Editing a minibinder against an NADPH-dependent FMN reductase

The target is an NADPH-dependent FMN reductase from Gammaproteobacteria: MRNVFTLYSSARKNGNTFEMTQAFSNIVPSEVCYLDDLDVREYDYQHTNQHDDFEMLIDKMLAADIIIFASPVYWYSMTPAFKRFFDRFTDLTELIHLKAKGKALRKKSFYLFLTSVHDQPPKAFVNVVKDTFNYFKWQYAGLEHVKCESGFDHDKACEQLELMAVGLFSTSTEASLQTVLGEQSRSLSKFK

The starting binder: MSIIEELEIILEMLISLFKMLIKKRRKSKDKKERERIKEIKKAIFQLMQEVSEMEPEEAEENQ

Backbone model:
């Protein structure tokens, strides 16, 4: 099952980033969650915030195979809400039950969706996400960036996201075929 | 040809059809045709998911 969970943030609930998440969700059904409406509190050294929505979001990510983080570019970086959520990843290194969940997320594929007025996504944003995921050994599977200079071009974005959606199957299918056809001897050793 | 190989060929054919419809919709100027192609693509994508989820072990157990 290719179950998709999408978490998005934006100063506008129904802006360009929302439109991008909806365009993808119309191709690949996804549970879409607006981070800014949730109670995700700042990282706290004494962990007094454990009754908030952070763990619920981690559990939604664990229930999915593919996780999409969608954000506009605000000054070369993610939204404040996403930064607060990322800061809470420290809990996954410090609390025993959350540490286990952070390790279980290693089996998931993470995608970054960015909207901006620029032709290219900012390297700083992408590198922060890649470095964060590398620390947790989470798979950074890809990036889709949509330029929204004069509004959201639904047809162009839809085509781009359809190609991503097909890529989810083509990449998985090609890897499986290569394993079966090209590495059959290694498959046998796996089943011992 | 094994059941696994047949399912993977079917998936490849569905993927190819989906990509062809992307191109046809891009070239179409008829609003009704564009919406119909969009609905057909959704149905094909659903089939792609279903075929990709058919596990060889489950298929063998049903024999």
């Amino acid at each position: 099952m290719r179950n998709v969970f999408t978490l998005y943030s934006s100063a506008r609930k129904n802006g360009n980033t929302f439109e991008m998440t909806q365009a993808f969700s119309n191709i690949v059904p996804s549970e879409v969650c607006y981070l800014d409406d949730l109670d995700v509190r700042e990282y706290d050294y004494q962990h007094t915030n454990q009754h908030d929505d952070f763990e619920m979001l981690i559990d939604k990510m664990l229930a999915a195979d593919i996780i999409i983080f969608a954000s506009p570019v605000y000054w070369y970086s993610m939204t404040p809400a996403f930064k607060r959520f990322f800061d809470r990843f420290t809990d996954l290194t410090e609390l025993i039950h959350l540490k286990a969940k952070g390790k279980a997320l290693r089996k998931k594929s993470f995608y970054l969706f960015l909207t901006s007025v620029h032709d290219q996504p900012p390297k700083a944003f992408v590198n922060v996400v890649k470095d964060t995921f590398n620390y947790f050994k989470w798979q950074y599977a890809g990036l889709e960036h949509v330029k929204c200079e004069s509004g959201f071009d639904h047809d162009k974005a839809c085509e781009q996201l359809e190609l991503m959606a097909v890529g989810l199957f083509s990449t998985s299918t090609e890897a499986s075929l290569q394993t079966v056809l090209g590495e059959q001897s290694r498959s046998l050793s796996k089943f011992k | 040809m094994s059941i696994i190989e047949e399912l993977e060929i079917i998936l490849e054919m569905l993927i190819s059809l989906f990509k062809m419809l992307i191109k046809k919709r891009r070239k179409s100027k008829d609003k009704k045709e564009r919406e119909r192609i969009k609905e057909i693509k959704k149905a094909i994508f659903q089939l792609m998911q279903e075929v990709s989820e058919m596990e060889p072990e489950e298929a063998e157990e049903n024999q």

All structures and outcomes here are a model's predictions, unverified by experiment.

1. Q: Is the arginine 34 to leucine variant predicted to retain less affinity than the reference, the best design so far? A: No, about the same. The binder's Arg34, on its second helix, gives up a salt bridge to target Asp155. Binder Arg25 also pairs with that aspartate, which may make the bridge dispensable. The starting design remains the reference.

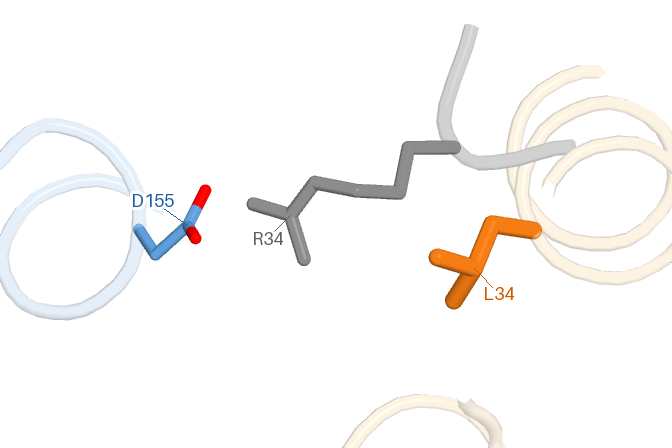
Arginine 34 to leucine near target Asp155, with the old side chain gray, the new one orange and target residues blue. Dashes in these pictures mark polar contacts in a single prediction; the text follows the consensus of the predictions, so the two can differ.

2. Q: What do phenylalanine 45 to arginine and glutamate 53 to glutamine do to predicted affinity? A: They lower it sharply. On the second helix, Phe45 lies against target Ile27, Val28, Ala165 and Phe169, and Glu53 against target Met1. The variant cannot be placed reliably. Charge on that hydrophobic patch is the likelier culprit, though the edits are not separated.

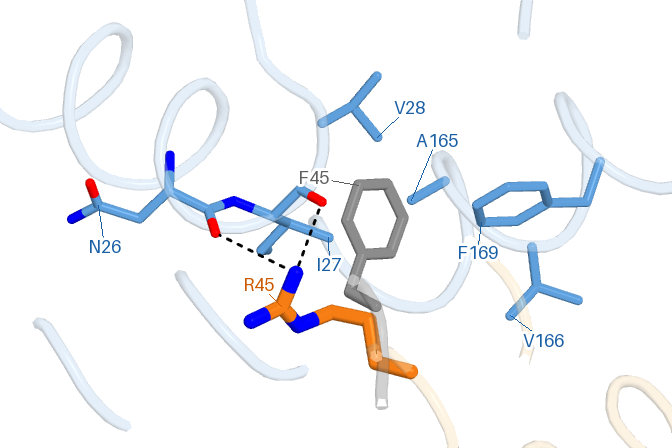
Phenylalanine 45 to arginine, with target Ile27, Val28, Ala165 and Phe169.

3. Q: Good or bad for modelled binding: isoleucine 22 to glutamate? A: Bad. Ile22, on the first helix, rests against target Glu159, Glu162 and Leu163. Glu22 puts negative charge beside both glutamates, which probably repel it. The binder shifts and loses the original salt bridges of Arg25, Arg26 and Arg34, though Arg25 finds a new partner in target Glu159.

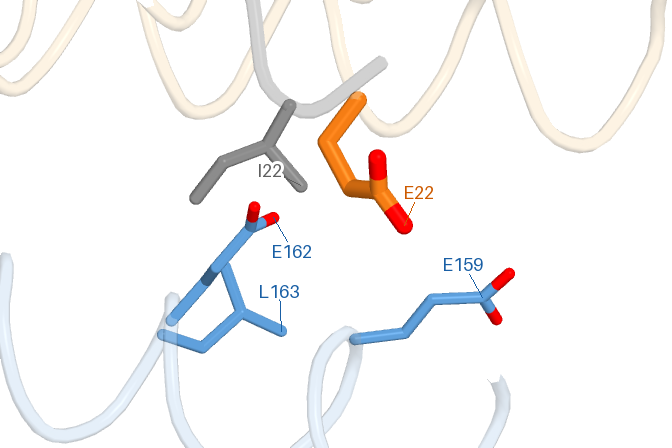
Isoleucine 22 to glutamate, with target Glu159, Glu162 and Leu163.

4. Q: Is the variant with isoleucine 22 to asparagine and methionine 48 to tryptophan predicted to be the better binder? A: No, it is predicted worse. Asn22 keeps only target Glu159. On the second helix, Trp48 retains methionine's contact with target Phe169, adds Val166 and Ser170, and hydrogen-bonds to the Val166 backbone. However, the binder moves and its Arg34 bridge breaks. Either lost hydrophobic packing at 22 or added bulk at 48 could be responsible.

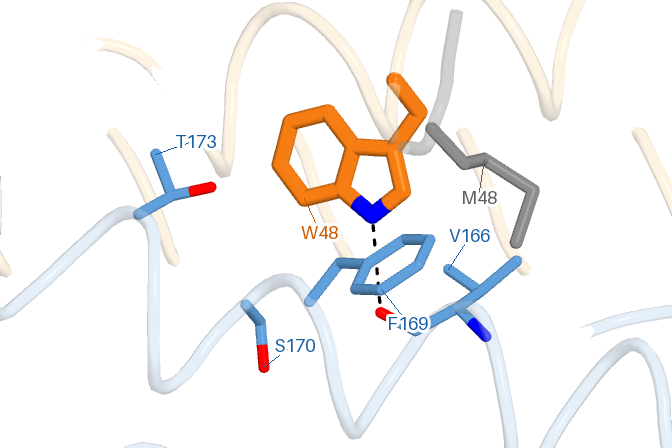
Methionine 48 to tryptophan, with target Val166, Phe169, Ser170 and Thr173, the old binder overlaid on the new pose.

5. Q: Does phenylalanine 18 to aspartate enhance predicted binding? A: No, it greatly reduces it. The Phe18 ring, on the first helix, covers target Glu162 and Val166. With aspartate, the model finds no dependable arrangement. A short acid probably leaves the valine uncovered while repelling the glutamate.

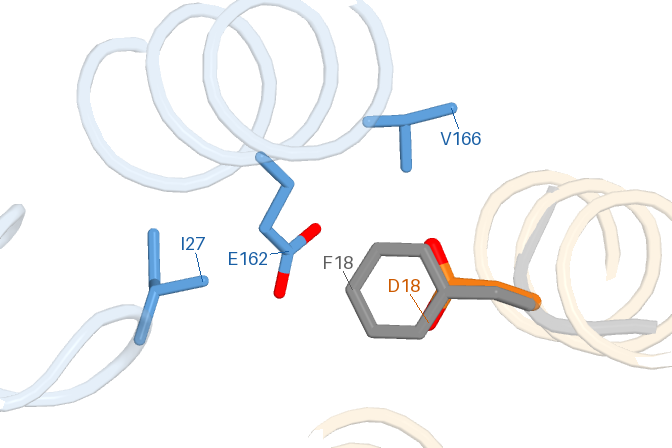
Phenylalanine 18 to aspartate, overlaid on the earlier pose, with target Ile27, Glu162 and Val166.

6. Q: With isoleucine 3 to lysine, serine 52 to aspartate and proline 56 to serine, is the binder expected to retain less affinity? A: No, it is expected to hold more. Positions 3 and 56 make no lasting target contact before or after, and Asp52 touches target Phe169 as serine does. The binder shifts, bringing its Glu8 to target Thr173 and its Glu12 to the like-charged Glu174. These contacts do not clearly explain the gain or single out an edit. This variant becomes the reference.

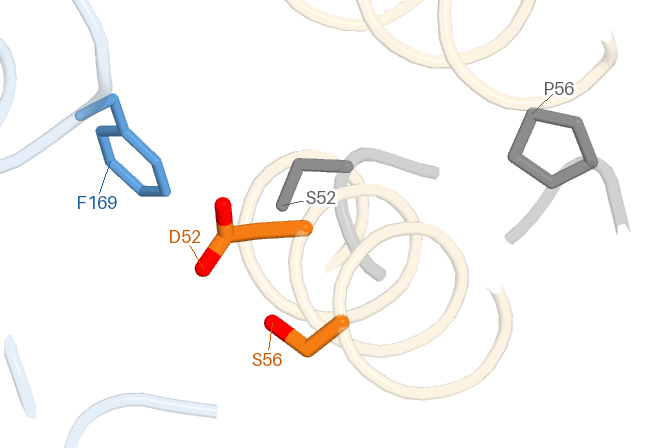
Serine 52 to aspartate and proline 56 to serine, with target Phe169.

7. Q: What does phenylalanine 45 to methionine do to predicted affinity? A: It raises it. Met45 keeps target Ile27, Val28 and Phe169, though not Ala165. Binder Gln49 now reaches Phe169, and binder Asp52 forms a salt bridge with target Arg2. A flexible hydrophobic chain may suit the patch while letting its neighbours settle closer. The edit joins the reference.

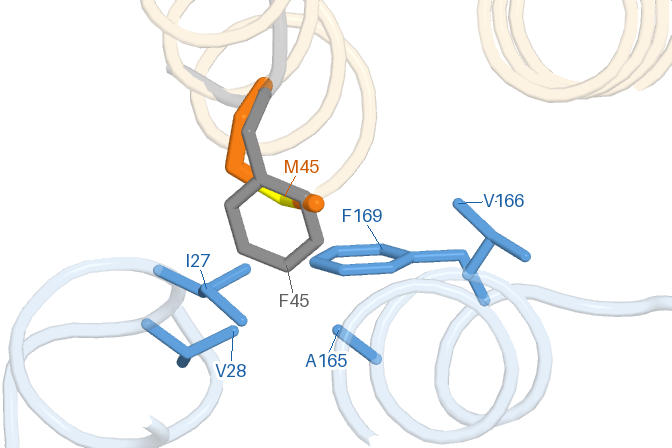
Phenylalanine 45 to methionine, with target Ile27, Val28, Ala165, Val166 and Phe169.

8. Q: Good or bad for computed binding: glutamate 8 to lysine with phenylalanine 18 to isoleucine? A: Bad. Lys8, on the first helix, touches target Thr173 just as glutamate does. Ile18 keeps target Val166 but loses Glu162, while binder Met45 trades Phe169 for Ala165 and Val166. Isoleucine may be too small to replace the ring, although the charge reversal could also contribute.

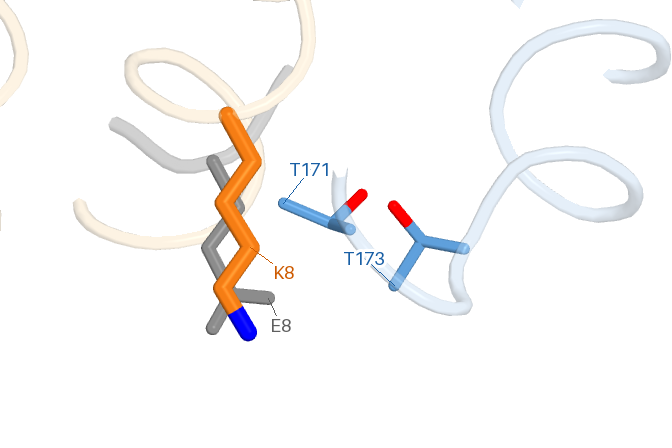
Glutamate 8 to lysine, with target Thr171 and Thr173.

9. Q: Do methionine 45 to aspartate and aspartate 52 to asparagine make a better predicted binder? A: No, a far worse one, with no reliable placement. Asp45 would bring charge to target Ile27, Val28 and Phe169, and neutral Asn52 cannot keep the salt bridge to target Arg2. Together with variant 2, this suggests that position 45 tolerates neither charge, though both tests include a second edit.

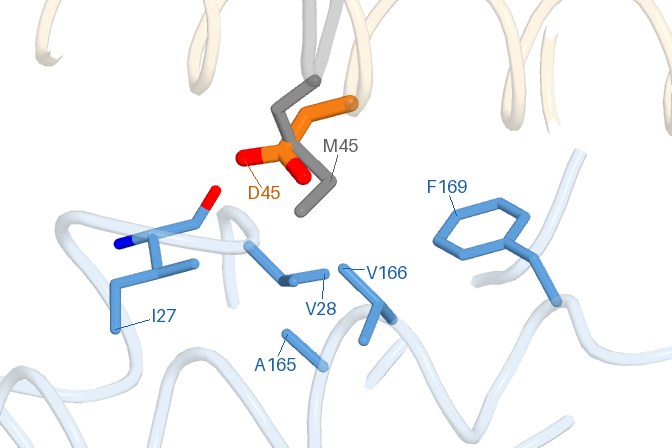
Methionine 45 to aspartate, overlaid on the earlier pose, with target Ile27, Val28, Ala165, Val166 and Phe169.

10. Q: Does phenylalanine 18 to glutamine enhance modelled binding? A: No, it reduces it severely. Gln18 still meets target Val166 but loses Glu162, and binder Ile22 leaves target Glu159. Glutamine is neutral, so charge alone cannot account for the losses at this position. The broad hydrophobic ring itself seems to matter.

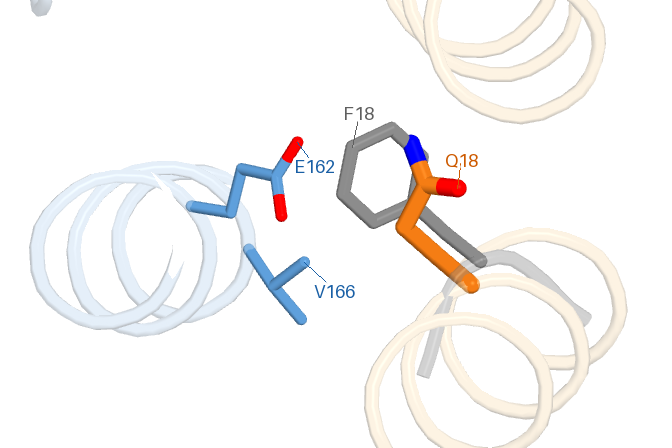
Phenylalanine 18 to glutamine, with target Glu162 and Val166.

11. Q: Is the variant with glutamate 12 to aspartate, lysine 31 to aspartate and alanine 43 to isoleucine predicted to retain less affinity? A: Yes, less. Glu12, on the first helix, hydrogen-bonds to the backbone of target Thr171 and lies against Glu174 and Leu177. In the shifted complex, the shorter Asp12 only grazes target Thr173, Leu188 and Phe191. Positions 31 and 43 stay clear of the target, so lost reach at 12 is a plausible but unproven cause.

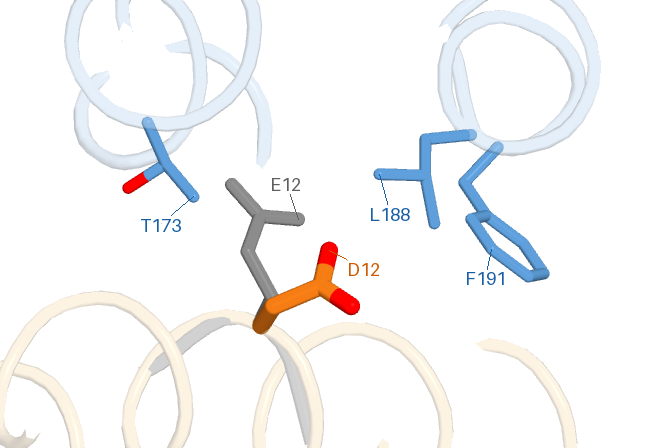
Glutamate 12 to aspartate, with target Thr173, Leu188 and Phe191, the old binder overlaid on the new pose.

12. Q: What do lysine 19 to leucine and glutamine 49 to isoleucine do to expected affinity? A: They raise it. Leu19, on the first helix, keeps lysine's contact with target Val166. Ile49, on the second, keeps target Phe169 and adds Met1. Both put hydrophobic side chains against hydrophobic partners, which probably helps. Binder Met45 also regains target Ala165, and Glu12 leaves the like-charged target Glu174. The edits share the credit and both enter the reference.

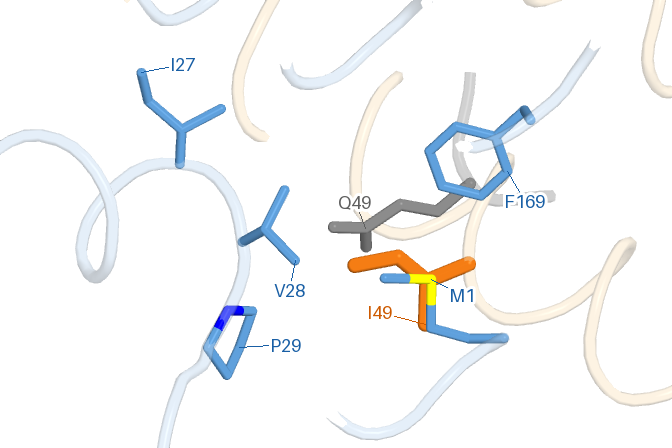
Glutamine 49 to isoleucine, with target Met1, Ile27, Val28, Pro29 and Phe169.

13. Q: Good or bad for predicted binding: glutamine 46 to lysine, methionine 48 to isoleucine and valine 51 to threonine? A: Neither. On the second helix, Lys46 loses glutamine's faint contact with target Ile27 and Pro29, position 51 remains out of contact, and Ile48 still meets target Phe169. The main packing seems largely preserved, and the reference stands.

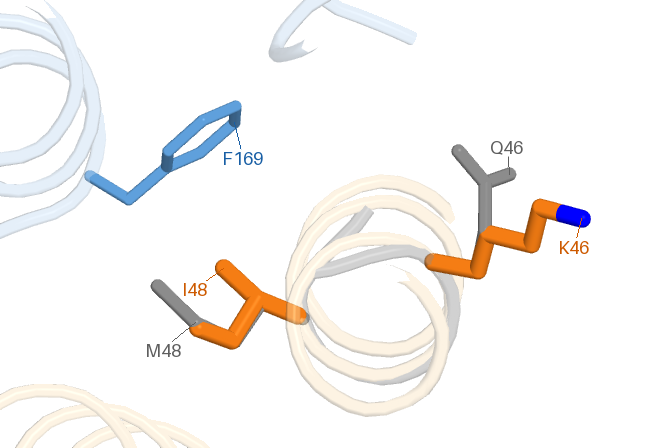
Methionine 48 to isoleucine and glutamine 46 to lysine, with target Phe169, the old binder overlaid on the new pose.

14. Q: Is the lysine 31 to aspartate variant predicted to be the better binder? A: No, it is comparable and is not kept. Neither side chain at this second-helix position steadily touches the target. Binder Ile49 and Glu53 lose target Met1 without evident cost. The result hints that the other edits cause the decline in variant 11, although the reference differs.

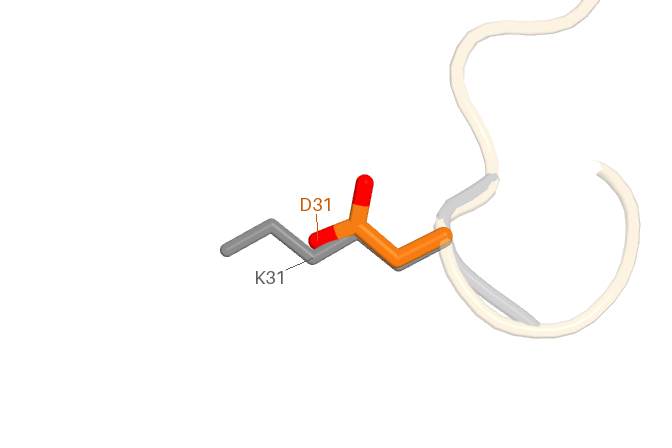
Lysine 31 to aspartate, the old binder overlaid on the new pose, with no target residue near enough to draw.

15. Q: Do phenylalanine 18 to glutamine, lysine 23 to glutamate and arginine 25 to histidine enhance computed binding? A: No, they reduce it. Gln18 again keeps only target Val166, and position 23 has no steady contact either way. His25 loses the salt bridge to target Asp155, as does binder Arg34. Variant 10 points to the missing ring, but the lost bridges may also count. The contacts do not explain why this decline is milder.

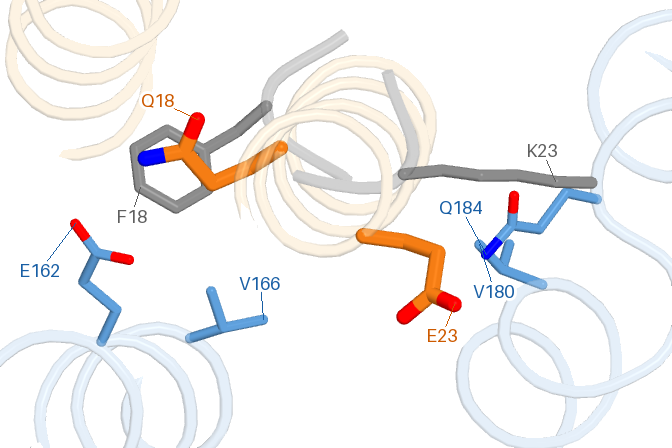
Phenylalanine 18 to glutamine and lysine 23 to glutamate, with target Glu162, Val166, Val180 and Gln184.

16. Q: Is the methionine 48 to isoleucine variant expected to retain less affinity? A: No, about the same. Either side chain meets target Phe169, and binder Ile15 replaces Leu11 against that ring. Both medium-sized hydrophobic residues seem adequate at 48, and the reference is unchanged.

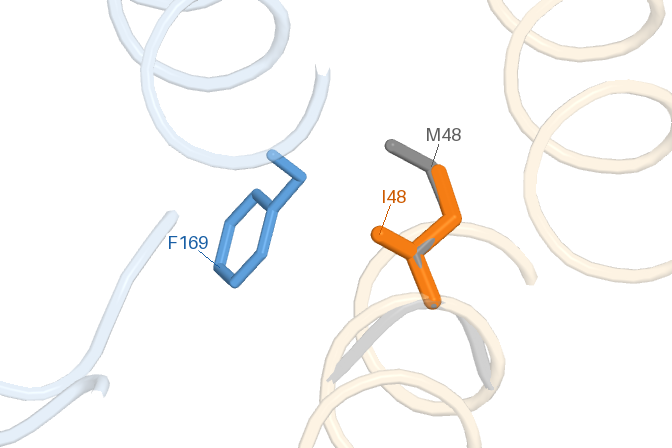
Methionine 48 to isoleucine, with target Phe169, the old binder overlaid on the new pose.

The best design is variant 12, predicted to bind far better than the start, with a confidently modelled interface. It carries Lys3, Leu19, Met45, Ile49, Asp52 and Ser56: MSKIEELEIILEMLISLFLMLIKKRRKSKDKKERERIKEIKKAIMQLMIEVDEMESEEAEENQ

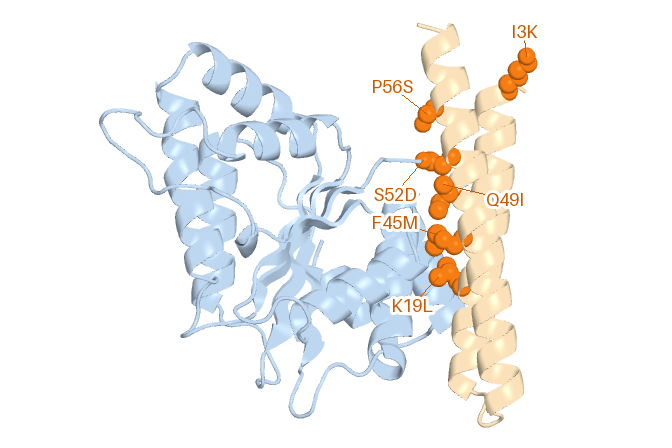
The final complex, target pale blue and binder pale orange, with side chains that differ from the start as orange spheres.

The predictions favor a hydrophobic binder face over the target's Ile27, Val166 and Phe169. On the binder's first helix, that means phenylalanine at 18, isoleucine at 22 and probably leucine at 19. On the second, it means methionine at 45, methionine or isoleucine at 48 and probably isoleucine at 49.

Positive binder residues complement the target's acidic stretch: Arg25 and Arg34 pair with Asp155, Arg26 with Glu159, and Lys41 with Glu162, though Arg34 alone appears replaceable. The predictions discourage polar or smaller side chains at 18, an acid at 22 beside the target's glutamates, and probably either charge at 45.